A nanobody against a Bacteroidota thiol:disulfide interchange protein

A phenylalanine ring sits among glutamates on this Bacteroidota thiol:disulfide interchange protein, marking an acidic, mostly helical site. All structures and outcomes here are model predictions, not experimental results.

Target: MKKLFVLLIVLCCIHVYAQNRTLPDISIKDVNGVEKAIQSYATNGKISIFSFWATWCAPCKKELNNISEVYDDWKKEYGLEVIAVSIDNARNVAKVKPYVDGQAWDYEVLLDTNEEFKRAMNVQTVPFTMLVDKSGKIVYTHIGYVEGDEFNLEEEIQKIK

Starting nanobody: QVQLQESGGGLVQAGGSLRLSCAASGRTSRVQTYGWFRQAPGKEREFVATVLKKDGTTVYADFVKGRFTLSRDNAKNMVYLQMNSLKPEDTAVYYCGARRIARPSTDAEAYKYWGQGTQVTVSS

Here is the predicted structure of the unmutated complex.
Amino acid sequence: MKKLFVLLIVLCCIHVYAQNRTLPDISIKDVNGVEKAIQSYATNGKISIFSFWATWCAPCKKELNNISEVYDDWKKEYGLEVIAVSIDNARNVAKVKPYVDGQAWDYEVLLDTNEEFKRAMNVQTVPFTMLVDKSGKIVYTHIGYVEGDEFNLEEEIQKIK
Amino acid sequence: QVQLQESGGGLVQAGGSLRLSCAASGRTSRVQTYGWFRQAPGKEREFVATVLKKDGTTVYADFVKGRFTLSRDNAKNMVYLQMNSLKPEDTAVYYCGARRIARPSTDAEAYKYWGQGTQVTVSS
Repeated sequence: MKKLFVLLIVLCCIHVYAQNRTLPDISIKDVNGVEKAIQSYATNGKISIFSFWATWCAPCKKELNNISEVYDDWKKEYGLEVIAVSIDNARNVAKVKPYVDGQAWDYEVLLDTNEEFKRAMNVQTVPFTMLVDKSGKIVYTHIGYVEGDEFNLEEEIQKIK
Repeated sequence: QVQLQESGGGLVQAGGSLRLSCAASGRTSRVQTYGWFRQAPGKEREFVATVLKKDGTTVYADFVKGRFTLSRDNAKNMVYLQMNSLKPEDTAVYYCGARRIARPSTDAEAYKYWGQGTQVTVSS
């Protein structure tokens, strides 16, 4: 009886963990103050990469700078976009746009100042990366960043048609 | 940030062989794809062969017809083009190119880094 109950708990946890997650029904602003519905990225015919970052996060900035070196090629070759989601709070949010402009990033940049998007996706720490297919399903996630992780991300992108 | 240097070109009789080498230096860990292209005077740069660094997947131009073999030595950051049964039509400057995308391409514009080239001349 205990072994069967443990098996049922493990099966429930595996089932819950294996469920495809989708984008939440929320809206947050971009760096220009424009409201963006997060679910709109599920209907635009593109693969989406959500990169959760902050201006105080050195490994986040390293990751996004390394991806920026190949971003034009990724857009052309894979039909994708990168959405950089800042978790900078109200005290730091004003730093986001100047930093993005200084790096000349061509990413869409969203401000998750109240962490509504971060919490909806159960993101614990930054850097955090989500790969979302054209139907809006999350097909890959990654916590943290070390040099070369973007090559593993590219391998996952290539699995999506 | 990635430098490429070709070598091994020269003058050879028709039916002969040459082995071209491409040495990569700099941030070579960022390179995902190598390619060989060639350019005869007054012509556009023409695809010859390409290889994916990770798994060795190789694509050849149709005119190669098994005469050329592309190989790589990732430990040495070297790419080779063994050219056999050379024809006068193979006379060109041969260029090594590199991409930071893990996807082979036959399009020269897809390659961001180039060497200076090595001349191959095949006499009849």

Numbering runs sequentially along each chain, without an antibody scheme. Each step alters the baseline, the best design so far. Changed residues are the binder's, and the partners they touch, such as that ring, Phe151, are the target's.

What happens on changing alanine 102 to isoleucine, in the binder's CDR3 loop, where the backbone hydrogen-bonds to Glu154 and Gln158? Predicted affinity increases, and this becomes the baseline. Ile102 keeps those bonds and packs against Phe151 and Glu154, while the binder's Ile101 reaches Val70. A medium-sized nonpolar side chain probably covers surface that alanine leaves open.

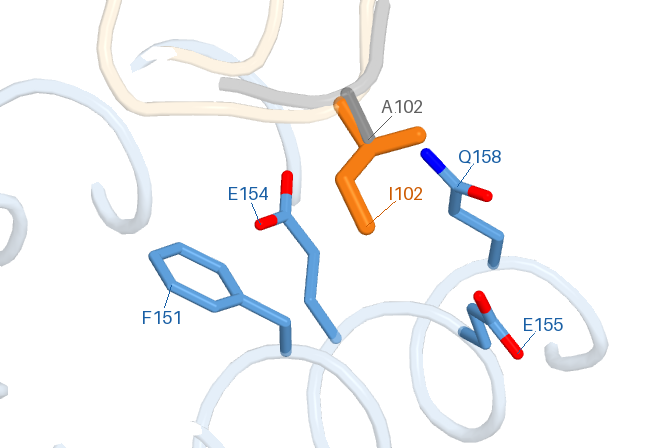
Alanine 102 to isoleucine near Phe151, Glu154 and Gln158, with the old side chain gray, the new one orange and target residues blue. Throughout, dashed lines are the polar contacts of just the one model drawn; a bond that most other predictions lack is treated as absent in the text.

Arg30, in CDR1, lies against Phe151, bonds to Asn66's backbone and forms salt bridges with Glu69, Glu147 and Glu150. Arg99, Arg100 and Lys112, in CDR3, pair with Glu77, Glu69 and Asp73 respectively. What about arginine 30 to lysine, arginine 99 to glycine, arginine 100 to proline and lysine 112 to serine? The variant is far less likely to bind, by the model, which cannot place it reliably. Removing so much positive charge plausibly hurts on an acidic surface.

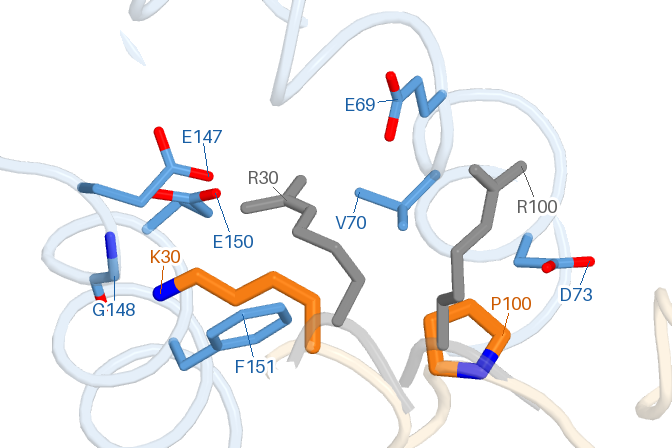
Arginine 30 to lysine and arginine 100 to proline, overlaid on the baseline pose near Glu69, Glu147 and Phe151.

How do arginine 27 to histidine, arginine 30 to lysine, isoleucine 102 to lysine and lysine 112 to threonine fare? Arg27, in CDR1, pairs with Glu69, and the others make the contacts just described. Predicted affinity decreases sharply, and no dependable pose emerges. Lysine may not reproduce arginine's broad hydrogen bonding at 30, though any of these changes could contribute.

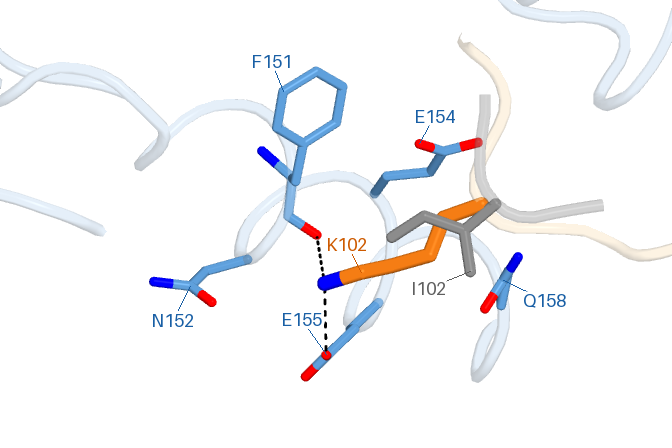
Isoleucine 102 to lysine near Phe151, Glu154 and Glu155.

Ser29 grazes Phe151, and Arg103 bonds to Glu77's side chain and backbone. What follows from serine 29 to glycine and arginine 103 to leucine, together with arginine 27 to histidine and isoleucine 102 to tryptophan? The modelled interface deteriorates badly. Positions 27 and 29 lose steady contact, Leu103 only packs on Glu77, and the binder's Arg100 loses its bond to Glu69's backbone. Trp102 keeps its backbone bonds but rests on Glu155 instead of Phe151. Lost polar contacts and added bulk may share the blame.

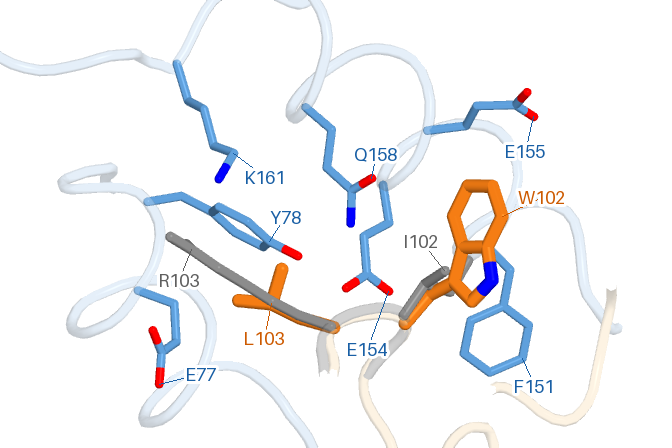
Isoleucine 102 to tryptophan and arginine 103 to leucine near Glu77, Phe151 and Glu155.

Thr57, in CDR2, and Ala110, in CDR3, make no steady contact, while Arg100 and Arg103 hold Glu69 and Glu77. What of threonine 57 to arginine, arginine 100 to leucine, arginine 103 to valine and alanine 110 to aspartate? This design is superior by the score, and all its changes carry forward. Leu100 packs on Glu69 and Val70, and Val103 on Glu77 and Tyr78. Asp110 pairs with Lys76 but sits near the like-charged Glu77, Arg57 stays clear of the target, and the binder's Lys112 gains a bond to Glu69's backbone. Nonpolar packing may suit this helix better than flexible salt bridges, but no change is isolated.

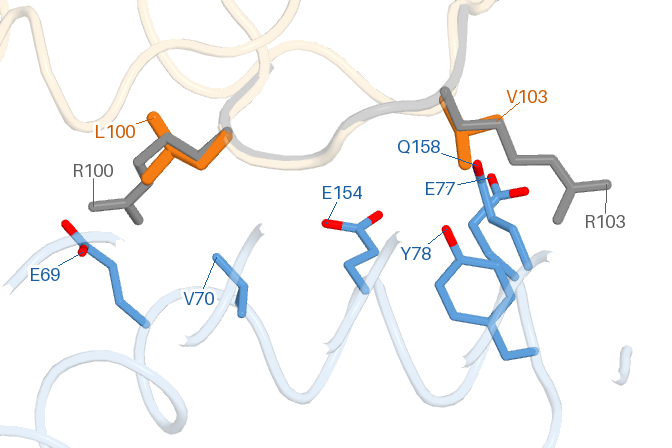
Arginine 100 to leucine and arginine 103 to valine near Glu69, Val70, Glu77 and Tyr78.

With Gln32 of CDR1 resting on Phe151 and Lys112 bonded to Glu69's backbone, what do glutamine 32 to tryptophan and lysine 112 to glutamate do? They are expected to reduce affinity greatly. Trp32 still meets Phe151, but Glu112 lies near Asp73, where repulsion is likely. The binder's Arg30 also loses Glu147, Leu100 loses Glu69, and Ile102 loses its bond to Gln158.

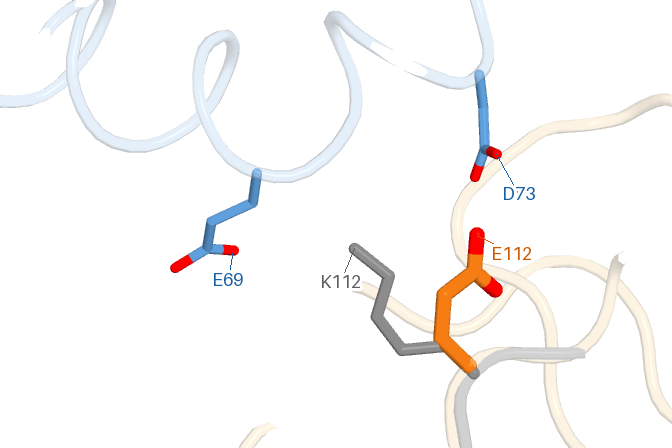
Lysine 112 to glutamate near Glu69 and Asp73.

Arg99 pairs with Glu77, and Ile102 now lies against Glu154, Glu155 and Gln158. Where do arginine 99 to tyrosine and isoleucine 102 to methionine lead? The modelled interface improves, and both join the baseline. Tyr99 packs on Asp73, while Met102 keeps the backbone bonds and packs on Glu154 and Glu155. The binder's Val103 leaves Tyr78, and its Asp110 nears Asp73. The ring or the flexible methionine may fit the helices better, though the contacts do not settle which.

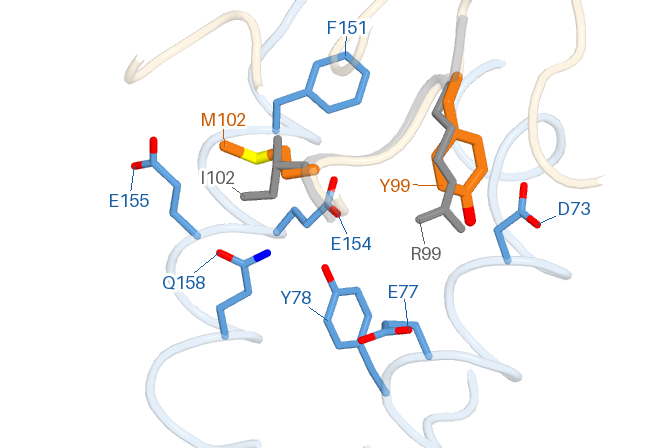
Arginine 99 to tyrosine and isoleucine 102 to methionine near Asp73, Glu154 and Glu155.

Lys54, in CDR2, pairs with Glu155, and Ile101 nestles among Val70, Asp73, Trp74 and Glu77. What if lysine 54 to arginine and isoleucine 101 to alanine accompany arginine 30 to glycine and tyrosine 99 to leucine? Predicted affinity decreases steeply, with no trustworthy pose. Glycine and alanine probably strip away both the CDR1 salt bridges and a nonpolar anchor.

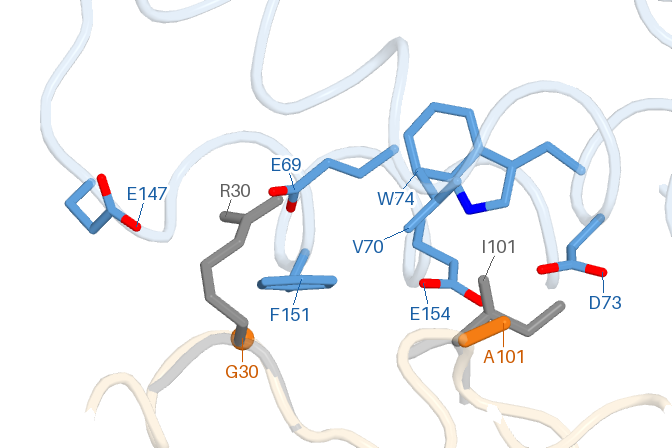
Arginine 30 to glycine and isoleucine 101 to alanine, overlaid on the baseline pose near Val70, Trp74 and Glu147.

Arg27 now contacts Asn66, Glu69 and Glu147, and Asp110 pairs with Lys76. How does the design respond to arginine 27 to tyrosine, arginine 30 to glutamine, isoleucine 101 to asparagine and aspartate 110 to tyrosine? It is far inferior by the score, and its placement is uncertain. Neutral side chains cannot form salt bridges, and asparagine likely suits the Val70 and Trp74 patch poorly.

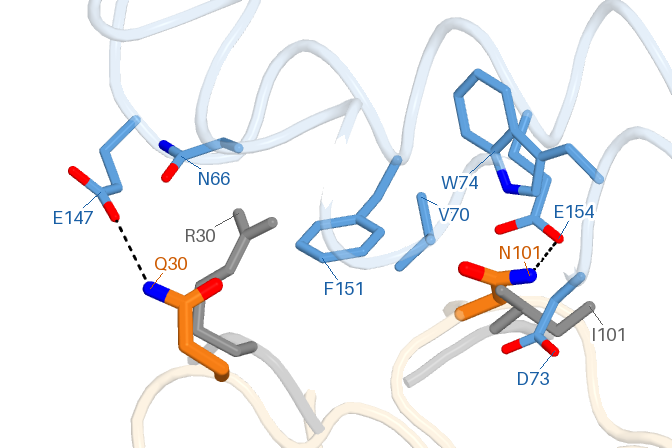
Arginine 30 to glutamine and isoleucine 101 to asparagine near Asn66, Trp74 and Glu147.

With Lys112 again paired to Asp73, what comes of lysine 112 to arginine, alongside arginine 27 to serine, arginine 30 to proline and isoleucine 101 to glutamate? Binding becomes much less likely, by the model, and no pose is convincing. CDR1 loses its arginines, and Glu101 would presumably be repelled by Asp73 and Glu77.

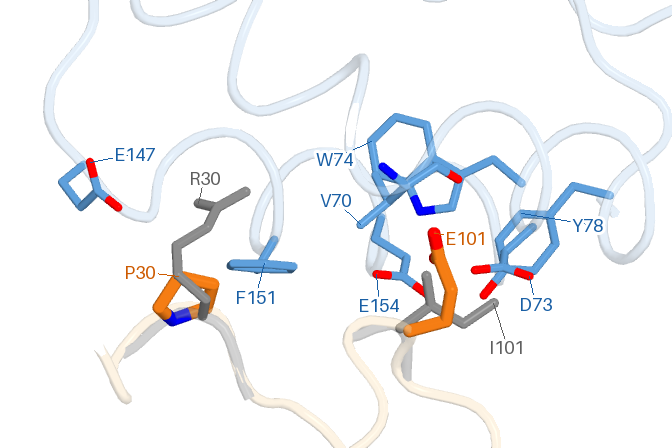
Arginine 30 to proline and isoleucine 101 to glutamate, overlaid on the baseline pose near Asp73, Trp74 and Glu147.

Gln32 rests on Phe151, so what does glutamine 32 to tyrosine do alone? The change is expected to reduce affinity severely. Tyr32 still touches the ring, but the binder's Arg30 loses both Phe151 and Glu147. Glutamine seems to let that arginine seat itself in a way its replacements do not.

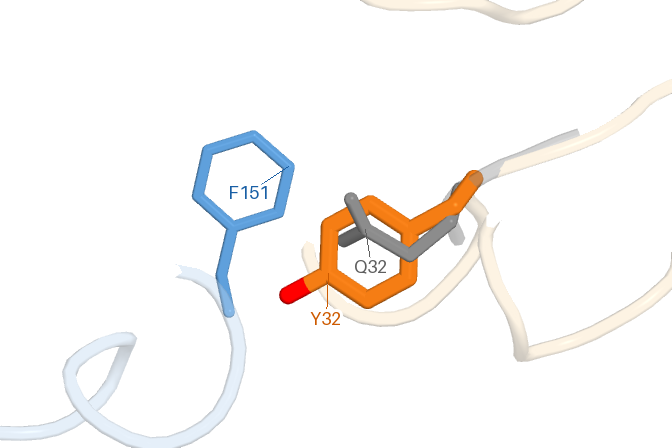
Glutamine 32 to tyrosine beside Phe151.

Lys54 pairs with Glu155, which Met102 also touches. What is the effect of lysine 54 to histidine with methionine 102 to tyrosine? Predicted affinity decreases. Both new rings pack on Phe151, and Tyr102 keeps its backbone bonds and contact with Glu154. However, the Glu155 salt bridge disappears and the binder's Arg30 leaves Phe151, perhaps crowded out.

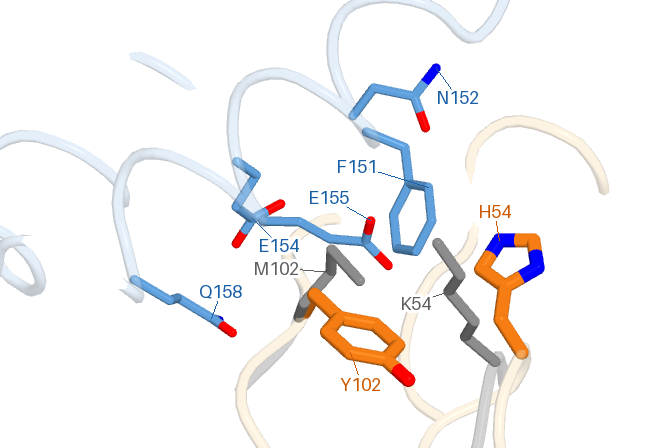
Lysine 54 to histidine and methionine 102 to tyrosine near Phe151, Glu154 and Glu155.

Asp110 lies between an opposite charge, Lys76, and a like one, Asp73. What does aspartate 110 to serine bring? Predicted affinity is about the same, and the baseline stays. Ser110 makes no steady contact, and the binder's Arg27 loses its bond to Asn66. The aspartate's attraction and repulsion may roughly cancel.

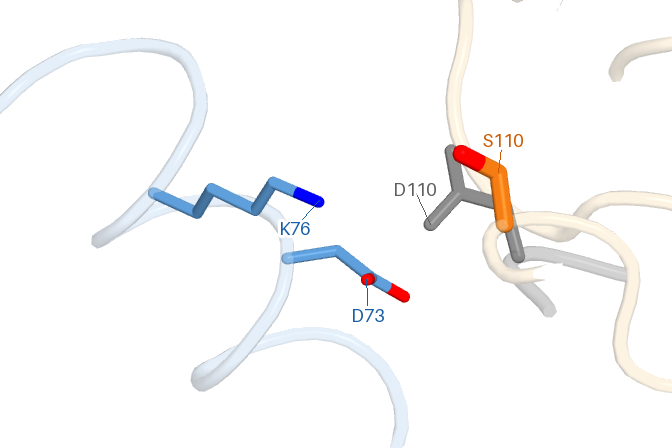
Aspartate 110 to serine near Asp73 and Lys76.

And methionine 102 to leucine, where the side chain covers Glu154 and Glu155? The two are level by the score, so methionine remains. Leu102 keeps the backbone bonds and packs on Phe151 and Glu154, suggesting that either medium-sized nonpolar residue serves.

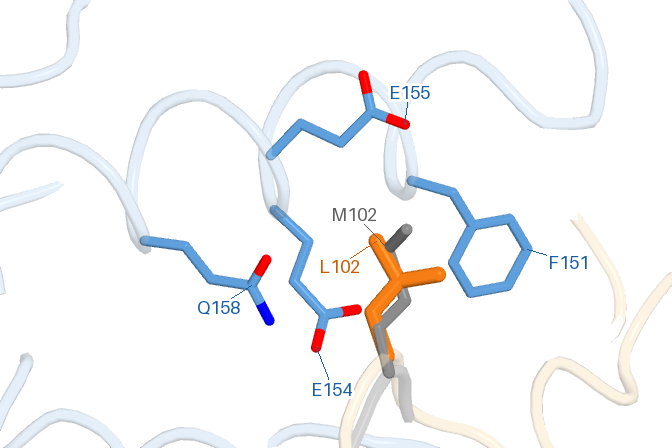
Methionine 102 to leucine near Phe151, Glu154 and Glu155.

Gln32 touches Phe151 and Tyr99 touches Asp73. How do glutamine 32 to glutamate and tyrosine 99 to leucine compare? The modelled interface deteriorates markedly. Glu32 stays on Phe151, Leu99 hardly reaches Asp73, and the binder's Asp110 moves away from Asp73. Its Arg30 again loses Glu147 and Phe151, possibly diverted by the new negative charge.

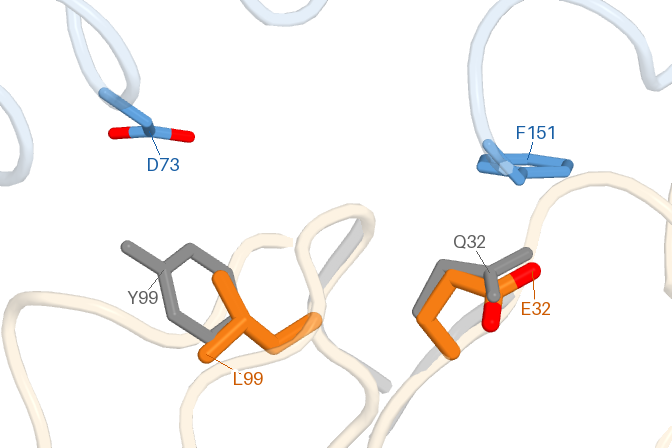
Glutamine 32 to glutamate and tyrosine 99 to leucine near Phe151 and Asp73.

Ser29 brushes Glu147 and Phe151, while Gln32, Lys54 and Ile101 hold their usual partners. What about serine 29 to histidine, glutamine 32 to serine, lysine 54 to asparagine and isoleucine 101 to tyrosine? By the model, this variant is far less likely to bind, and it finds no reliable position. Tyrosine may be too bulky beside Trp74, and asparagine cannot keep the Glu155 salt bridge.

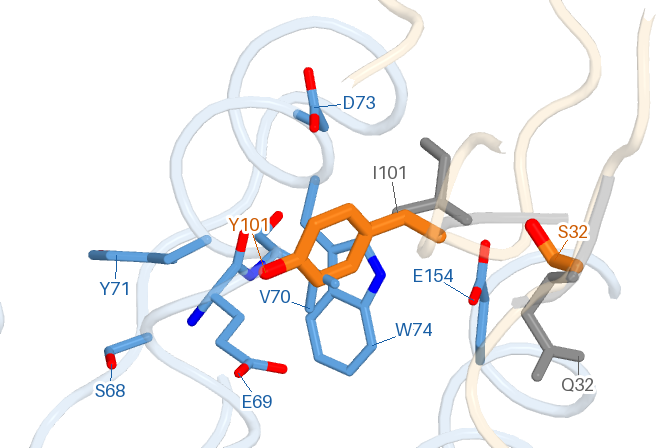
Glutamine 32 to serine and isoleucine 101 to tyrosine, overlaid on the baseline pose near Val70, Asp73 and Trp74.

At that lightly touching Ser29, what does serine 29 to alanine do by itself? Predicted affinity holds roughly steady, and serine is kept. Ala29 just skims Phe151, so the hydroxyl apparently adds little.

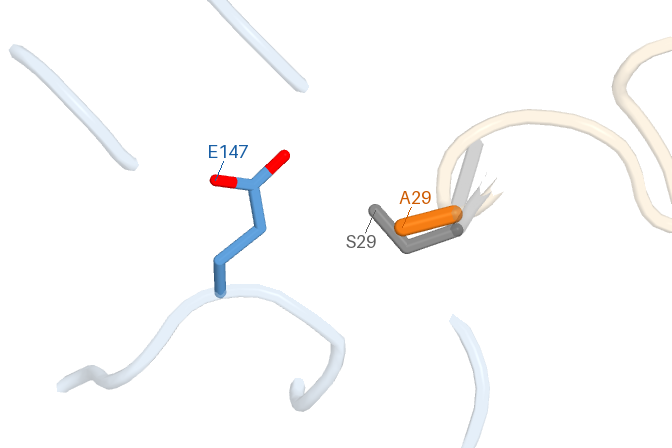
Serine 29 to alanine near Glu147.

Along CDR3, Tyr99 meets Asp73, Leu100 now only grazes Glu69, Val70 and Phe151, Ile101 sits against Trp74 and its neighbours, and Met102 covers Glu154 and Glu155. What results from tyrosine 99 to arginine, leucine 100 to proline, isoleucine 101 to alanine and methionine 102 to leucine? Predicted affinity decreases greatly. Arg99 pairs with Asp73, Pro100 packs on Val70 and Phe151, and Leu102 sits as it did alone, but Ala101 retains only Asp73. The binder's Ser29 gains a bond to Glu147 as its Arg30 loses that partner. Lost packing at 101 is a likely cause, though proline may also distort the loop.

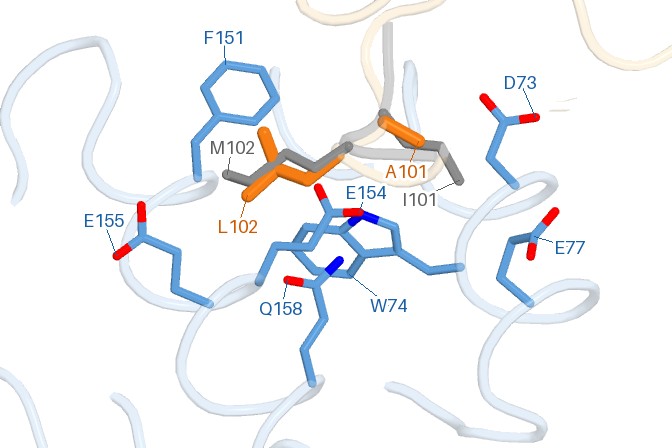
Isoleucine 101 to alanine and methionine 102 to leucine near Asp73, Trp74, Phe151 and Glu154.

The best design overall is the baseline carrying Arg57, Tyr99, Leu100, Met102, Val103 and Asp110. It is far superior to the start by the score, with a confidently modelled interface.

Final nanobody: QVQLQESGGGLVQAGGSLRLSCAASGRTSRVQTYGWFRQAPGKEREFVATVLKKDGRTVYADFVKGRFTLSRDNAKNMVYLQMNSLKPEDTAVYYCGAYLIMVPSTDAEDYKYWGQGTQVTVSS

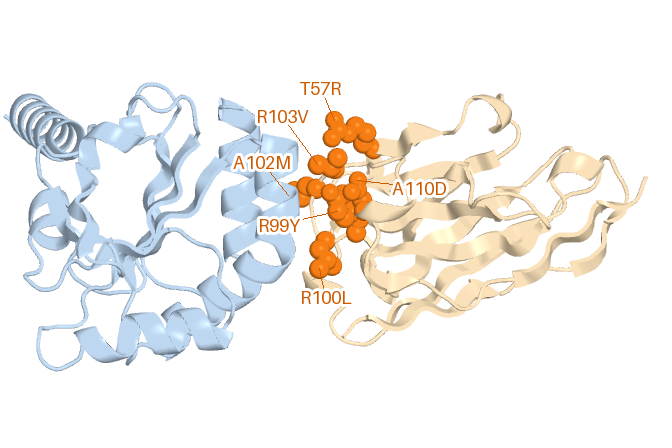
The final complex, with the target pale blue, the binder pale orange and side chains that differ from the start as orange spheres.

Against this target, the predictions favor positive charges around a nonpolar CDR3. On the binder, they favor Arg27 and Arg30 facing the target's Glu69 and Glu147, Gln32 on Phe151, Lys54 at Glu155 and Lys112 near Asp73. Ile101 appears to anchor the loop against Val70 and Trp74. Of these positions, only 32 is tested alone, so the others rest on contacts and combined changes.

Binder position 102 is best served by a medium-sized nonpolar side chain, with its backbone bonded to the target's Glu154 and Gln158. The starting arginines at 99, 100 and 103 can give way to tyrosine, leucine and valine, while 29 tolerates alanine and 110 serine. The predictions disfavor designs that put acids at 32, 101 or 112, shrink Ile101, add rings at 32 or otherwise disturb Arg30.